# Side-chain changes in a minibinder against a hemophore-related protein

The target was a hemophore-related protein from an Actinomycetes bacterium, and the sequence used may represent a single domain of it. Its binding site combined helical surfaces with a loop and the C-terminal tail.

Target sequence: MREQMITARRTRLYLAVTFAVTFFVASGPMAAQAAPAGTNSVKDWRAQVDALCTESNAAITQAYRAVTIGSDGEPLPAEFSTFMVTQLQPNFSQLVAAIKTTPAPKKIRPKVKMMVKKLNKTTLFISPTITKEEFLKSLTPAGQAAVGLGLTVCAQ

Starting 64-residue minibinder: SEKEELIKKFEELIELIEENKEKFPFYNADKIFLFSLKQAYLNGEISAEVFRKKLEEYEKKYRQ

A model of the two together, with the target as the first chain:
Amino acid sequence: MREQMITARRTRLYLAVTFAVTFFVASGPMAAQAAPAGTNSVKDWRAQVDALCTESNAAITQAYRAVTIGSDGEPLPAEFSTFMVTQLQPNFSQLVAAIKTTPAPKKIRPKVKMMVKKLNKTTLFISPTITKEEFLKSLTPAGQAAVGLGLTVCAQ
Amino acid sequence: SEKEELIKKFEELIELIEENKEKFPFYNADKIFLFSLKQAYLNGEISAEVFRKKLEEYEKKYRQ
Repeated sequence: MREQMITARRTRLYLAVTFAVTFFVASGPMAAQAAPAGTNSVKDWRAQVDALCTESNAAITQAYRAVTIGSDGEPLPAEFSTFMVTQLQPNFSQLVAAIKTTPAPKKIRPKVKMMVKKLNKTTLFISPTITKEEFLKSLTPAGQAAVGLGLTVCAQ
Repeated sequence: SEKEELIKKFEELIELIEENKEKFPFYNADKIFLFSLKQAYLNGEISAEVFRKKLEEYEKKYRQ
């Protein structure tokens, strides 16, 4: 009873801290407020887009914790497939849309369009049969584009 | 103890990953997987042998 509470508390505490931070940020007034007026500076654009990637990464991290690791140390294939299609793919679709609606300064718009295009290509590549290796290889061009734009969280 | 040893090894690996993250564009994906492995080990869902093997595989990757 106490041992189960302690183990559940450890797992629940980790989940609660991650979930509470994501929940409060995701449920904050950002969705209810108008987009920033005019053209962002490059620095402001980077901060806004890295914040979007932080939210995306937190949601993905939380969702992946529900995937069972088999006795061989690998995720169960059916659960990995379900995670990729029902959690990761919609998350990336939402991220693509959010980046598209984040105003970018004129000087970086061609590079931003290219990064968005590469990220969308990865999103469409996701399928029930995709392997972790195939997914990460498909994501590499978007990651390189993010580095070229000075993003840090998005390039991780 | 074996548990203490493996948790220390895990922590050292996370630090190694952070120190080398500029060379590895998807190091965060590896961290997410490793934290899931740690939790599975602590919950008794994978053996110490399996956990150690996985830690060594990732250590080899990040030590070049």

All structures and binding outcomes described here are predictions, with no experimental measurement behind them.

At the start, binder loop residues F26, Y27 and N28 met target L136, L139, T140 and Q156. The binder's second helix lay along target T61, Y64, I69 and G73, while binder I46, V50 and K54 faced the target loop from S71 to E74. Each round tested a change against the parent, meaning the best design up to that point.

## Round 1: F26Q

Relative to the parent, F26Q weakened the predicted association with the target. The phenylalanine in the binder's loop had rested against target L136, L139 and T140, whereas glutamine found no lasting partner and the binder adopted a different pose. A polar amide was probably a poor substitute on this largely nonpolar patch, and the starting design was retained.

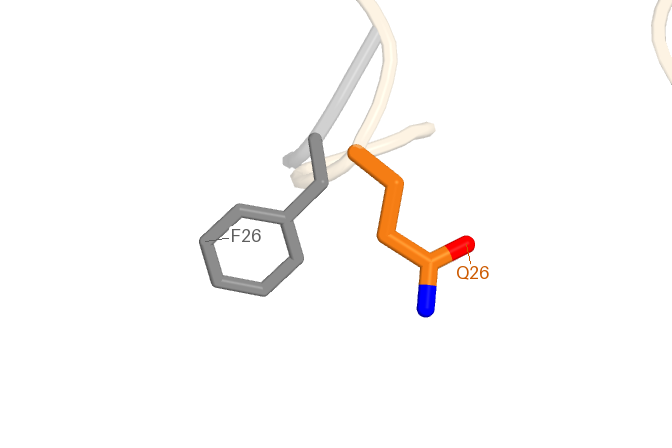
The F26Q change, with the old binder laid onto the new pose, the old side chain gray and the new one orange; target residues, blue in the close-ups, are too distant to be drawn here. Here and below, any dashes link polar atoms that lie close in one sampled model; a bond that most other predictions lack is treated as absent in the text.

## Round 2: F33M

Next to the parent, the F33M variant was predicted to bind about equally well. Methionine preserved the second helix's contact with target Y64 and also reached target K132. A flexible hydrophobic chain could apparently stand in for the ring, but it offered no advantage and was not kept.

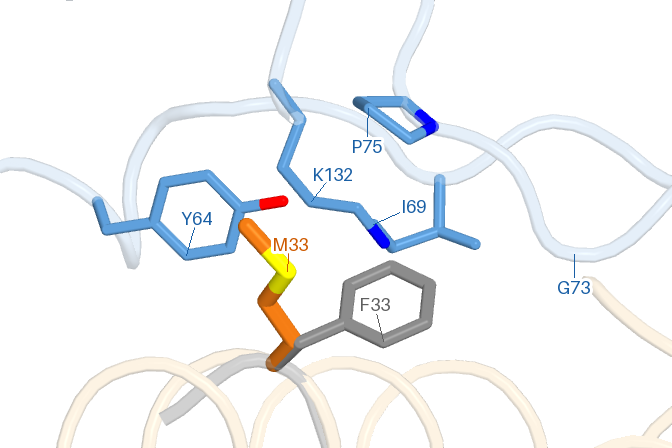
The F33M change beside target Y64, I69, G73, P75 and K132.

## Round 3: P25G

According to the prediction, the P25G variant bound better than the parent. Proline in the binder's loop had only grazed target Q156, whereas glycine formed a main-chain hydrogen bond with it. The pose shifted, and binder F33 gained contact with target L136. Glycine has the amide hydrogen that proline lacks and permits more backbone conformations, which may have let the loop settle against the target. This variant became the parent.

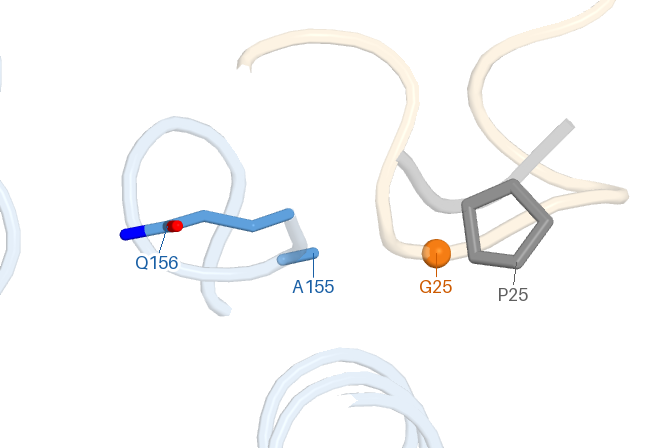
The P25G change near target A155 and Q156.

## Round 4: F26S

For F26S, the computed call was far worse binding than the parent's. Phenylalanine had covered target L136 and T140, but serine reached only L136, and the pose moved. As in round 1, a polar replacement seemed to leave the loop with too little nonpolar contact. F26 was retained.

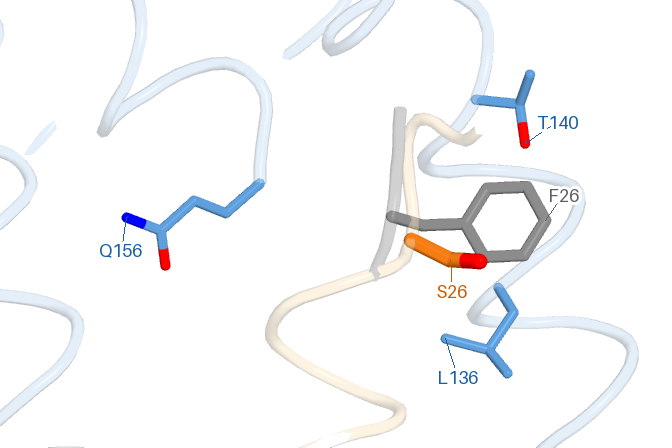
The F26S change with target L136, T140 and Q156.

## Round 5: L37M

Relative to the parent, L37M left the predicted association essentially unaltered. Leucine on the second helix had sat against target G73, which methionine only brushed. The looser contact had no evident cost, suggesting that either aliphatic chain suited the position. The parent stood.

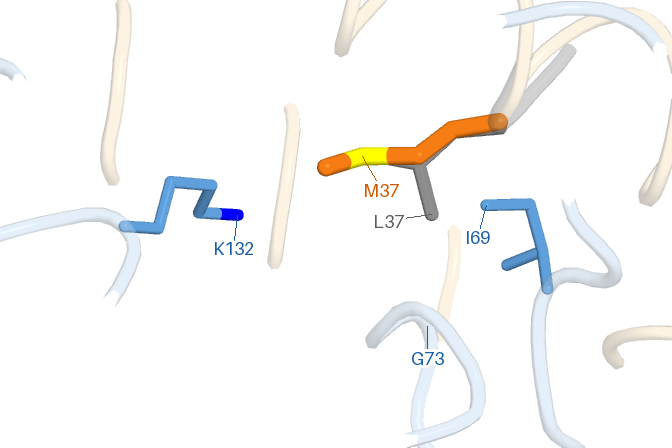
The L37M change near target I69, G73 and K132.

## Round 6: K54L

Next to the parent, the K54L variant was predicted to bind far worse. Lysine on the binder's third helix had touched target G73 and formed a salt bridge with target E74, and leucine kept only the G73 contact. Binder F26 gained contacts with target M115 and A155, and binder A29 with target F135, but these did not compensate. The lost charge pair beside an acidic target loop was the likeliest cause, and K54 stayed.

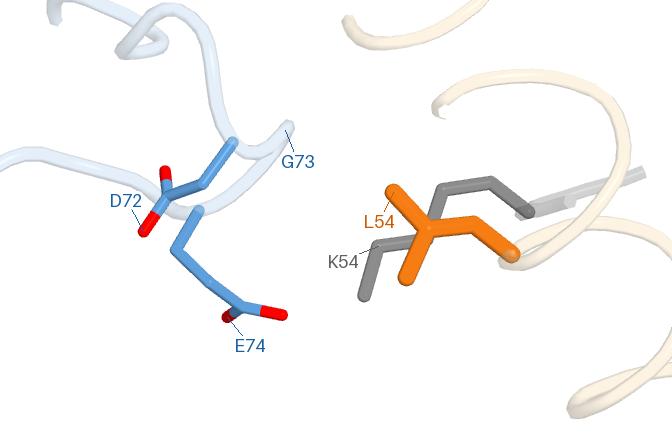
The K54L change facing target D72, G73 and E74.

## Round 7: A40S

According to the prediction, the A40S variant bound far worse than the parent. Both residues contacted target I69 from the second helix. With serine, however, binder F33 lost target K132 and L136, while binder Y58 gained a hydrogen bond to target K132. A hydroxyl may be unwelcome against isoleucine, although the contacts did not fully explain so large an effect. The change was discarded.

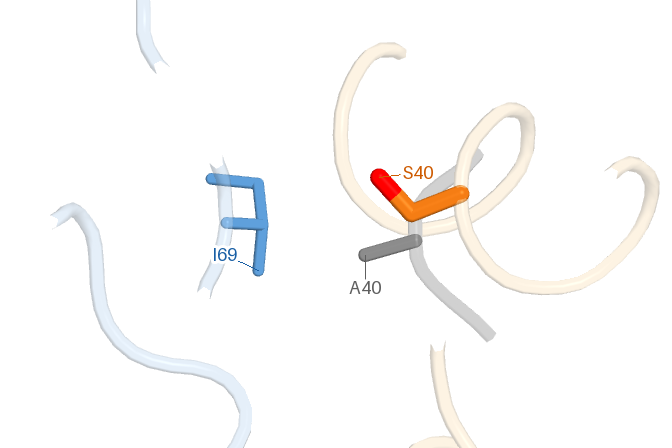
The A40S change beside target I69.

## Round 8: A29M

For A29M, the computed call was better binding than the parent's. Alanine, near the start of the second helix, had scarcely reached target L136. Methionine extended among target I60, L88, F135 and L136, and probably filled hydrophobic space that a methyl group had left empty. Binder Y27 also gained contact with target C154, while binder E57 came close to the like-charged target E74. The P25G/A29M design became the parent.

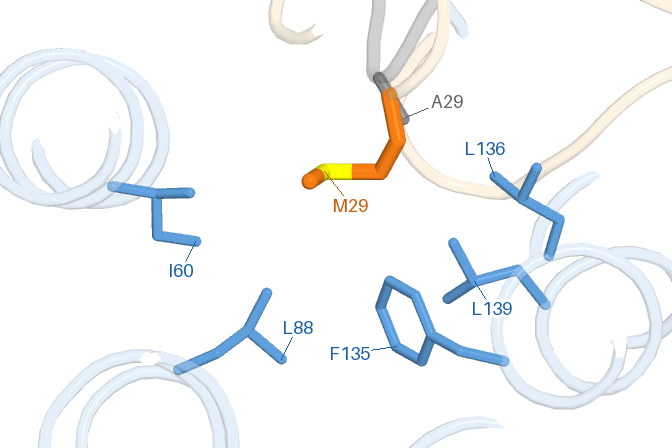
The A29M change among target I60, L88, F135, L136 and L139.

## Round 9: F26V

Relative to the new parent, F26V made little difference to the predicted association. In this parent, binder F26 occupied a pocket lined by target C53, L95, M115, L119, A142, G143, A146 and C154, with main-chain hydrogen bonds to target L139 and A155. Valine instead lay against target L139, T140 and Q156, bonding to the Q156 backbone. The pose shifted, and binder Y27 left target C53 while it and binder N28 formed hydrogen bonds to the backbone of target T152 and V153, respectively. This alternative arrangement may have offset the vacated pocket. The parent was kept.

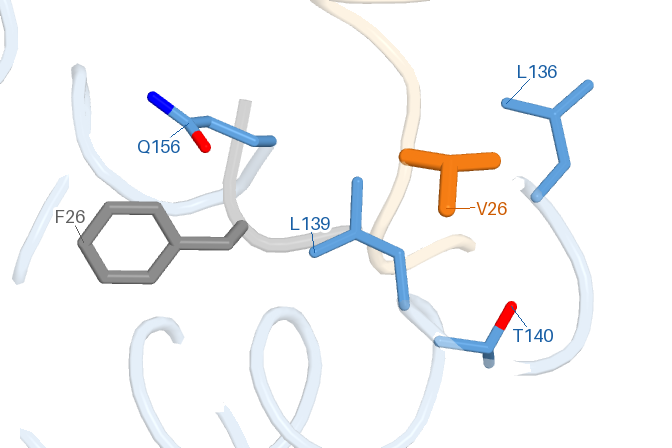
The F26V change with target L136, L139, T140 and Q156, the old binder laid onto the new pose.

## Round 10: F24P

Next to the parent, the F24P variant was predicted to bind about as well. Phenylalanine at this loop position had only skimmed target L136 and T140, and proline skimmed T140 alone. Binder K21 lost contact with target Q156, and binder E57 moved away from target E74. The ring evidently contributed little to the interface, and the change was not adopted.

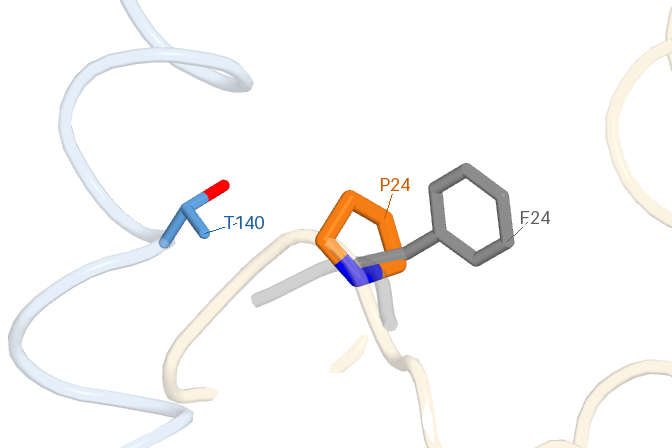
The F24P change near target T140.

## Round 11: F26Q

According to the prediction, F26Q now bound much like the parent. Glutamine gave up the phenylalanine's pocket, touched target L136, and hydrogen-bonded to target T140 and the Q156 backbone. Binder Y27 and N28 rearranged as they had with valine. The same change had been unfavorable in round 1, so G25 and M29 together may have made the interface less dependent on F26. The parent remained in place.

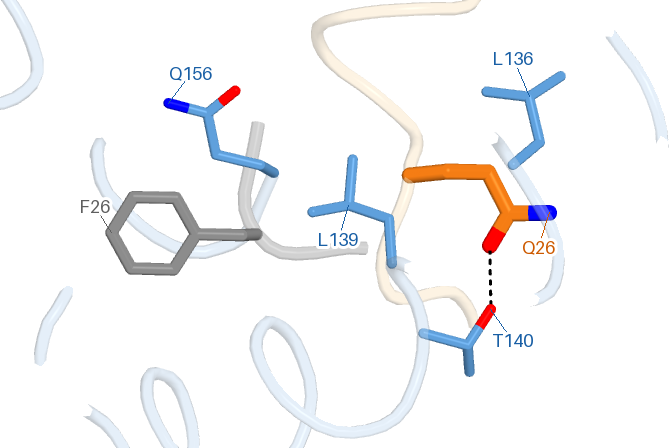
The F26Q change with target L136, L139, T140 and Q156, the old binder laid onto the new pose.

## Round 12: Y58D

For Y58D, the computed call was no real difference in binding from the parent. Tyrosine on the third helix had made a marginal contact with target K132, and aspartate formed no persistent contact, despite being opposite in charge to that lysine. Nearby contacts were redistributed, with binder M29 exchanging target L136 for L139. Position 58 appeared peripheral, and tyrosine was retained.

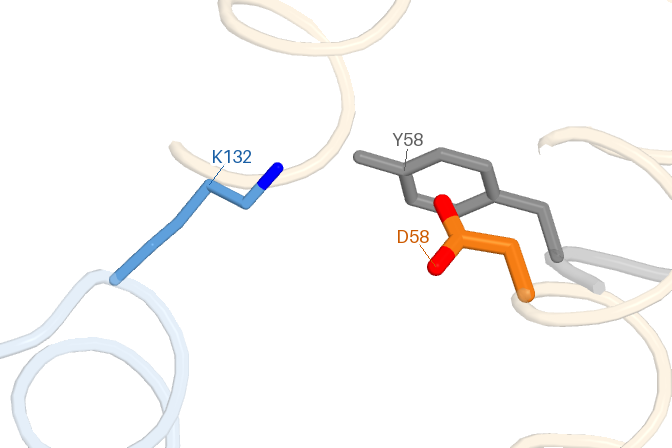
The Y58D change near target K132.

## Round 13: G25P

Relative to the parent, G25P weakened the predicted association. Glycine had lain lightly against target L139, T140, G143 and A155, and the restored proline approached only T140 and A155. Binder F26 also lost target C53 and L95 in its pocket. In agreement with round 3, proline seemed to restrict how the loop could fit, even with M29 present. Glycine was kept.

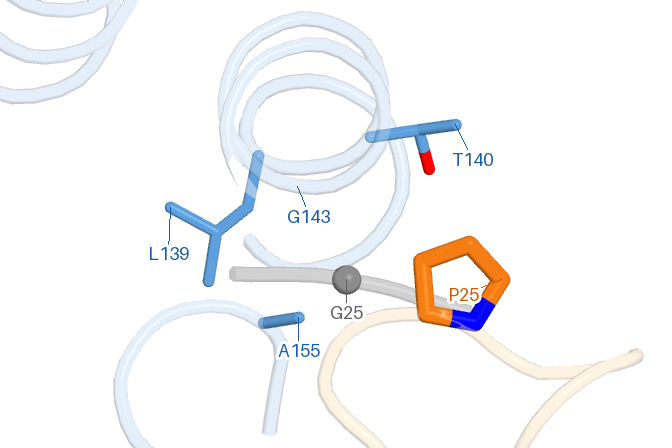
The G25P change near target L139, T140, G143 and A155.

## Round 14: L37F

Next to the parent, the L37F variant was predicted to bind worse. Phenylalanine leaned on target I69 in place of leucine's partner, target G73. Binder V50 and K54 lost their packing against target D72 and E74, and binder M29 lost target L88. Since methionine had been tolerated here, the bulky, rigid ring probably disturbed the fit against the target loop. The change was rejected.

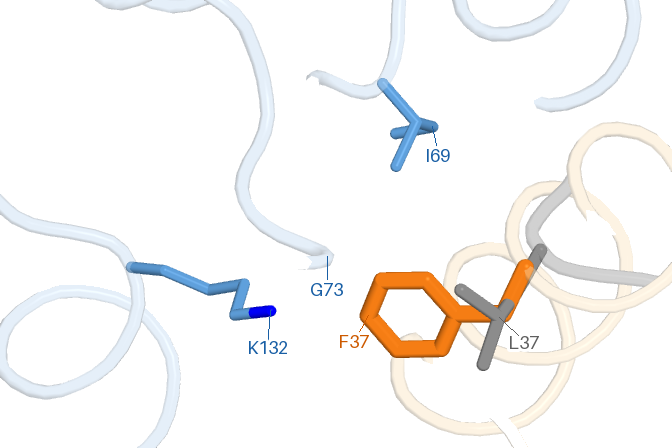
The L37F change near target I69, G73 and K132.

## Round 15: Y27D

According to the prediction, the Y27D variant bound worse than the parent. Tyrosine in the binder's loop had nestled among target C53, S56, N57, I60, F92 and C154, hydrogen-bonding to S56 and the C53 backbone. Aspartate made only glancing contacts with target L136 and A155, and binder F26 lost part of its pocket. A short, charged side chain was presumably ill suited to this partly hydrophobic recess, and Y27 stayed.

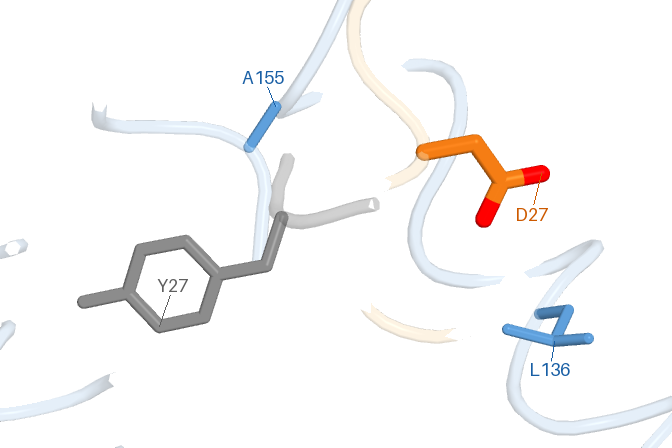
The Y27D change with target L136 and A155, the old binder laid onto the new pose.

## Round 16: Y27L

For Y27L, the computed call was binding comparable to the parent's. Leucine lost the tyrosine's hydrogen bonds but remained against target C53, N57 and F92, and formed a main-chain hydrogen bond with target C154. Read alongside aspartate, this suggested that nonpolar bulk mattered more here than the ring or its hydroxyl. The parent was unchanged.

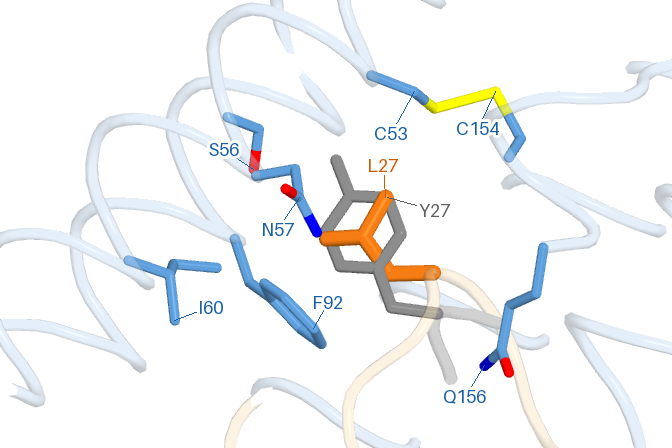
The Y27L change among target C53, S56, N57, I60, F92, C154 and Q156.

## Round 17: E45N

Relative to the parent, E45N had no appreciable effect on the predicted association. In the loop between the binder's second and third helices, glutamate and asparagine each made only faint contact with target S71. The negative charge therefore seemed dispensable, though its removal was not carried forward.

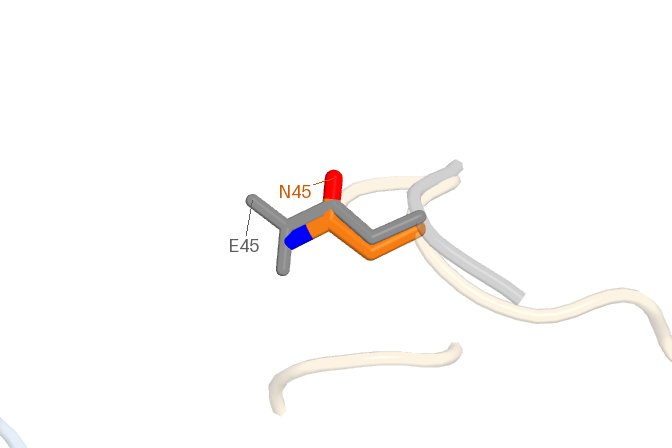
The E45N change, with no target residue close enough to be drawn.

## Round 18: E45K

Next to the parent, the E45K variant was predicted to bind about equally well. Lysine brushed target I69 as well as S71 but formed no salt bridge, and binder E57 moved away from target E74. Acidic, neutral and basic residues had thus fared alike, as expected at the rim of an interface. The parent was retained.

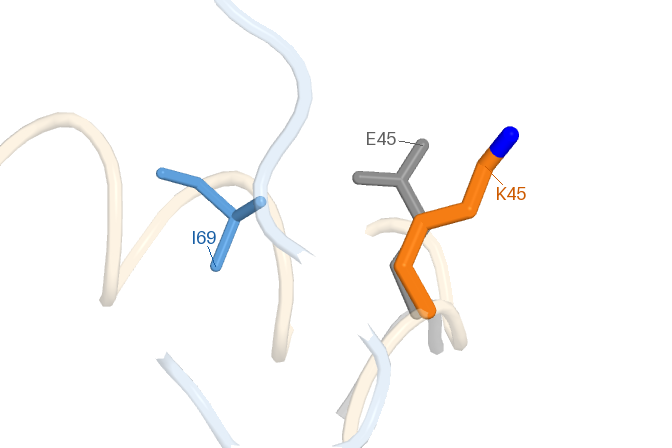
The E45K change near target I69.

## The resulting design

The best design overall was P25G/A29M. It was predicted to bind far better than the starting design, and its interface was modelled with confidence.

Final sequence: SEKEELIKKFEELIELIEENKEKFGFYNMDKIFLFSLKQAYLNGEISAEVFRKKLEEYEKKYRQ

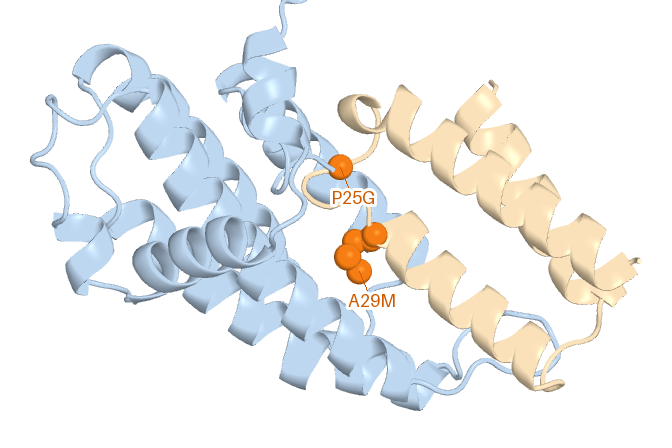
The final complex, with the target pale blue, the binder pale orange and the side chains that differ from the start shown as orange spheres.

## What the predictions favor at this site

The predictions favored a binder whose loop and adjoining helix entered the target's hydrophobic recesses. Glycine was preferred to proline at binder position 25, and the long nonpolar chain of methionine to alanine at position 29, where it reached target I60, L88, F135 and L136. Position 27 accepted tyrosine or leucine against target C53 and F92, but aspartate was disfavored. Phenylalanine was the safest choice at position 26: polar replacements were costly in the earlier parents, although glutamine and valine were tolerated once G25 and M29 were both present.

Along the target loop from I69 to E74, the predictions favored lysine at binder position 54 to pair with target E74, alanine at 40 against target I69, and leucine or methionine at 37. Leucine at 54 and serine at 40 carried large predicted penalties, and phenylalanine at 37 was also best avoided. Binder position 33 accommodated either phenylalanine or methionine against target Y64, while the peripheral positions 24, 45 and 58 tolerated every replacement tested.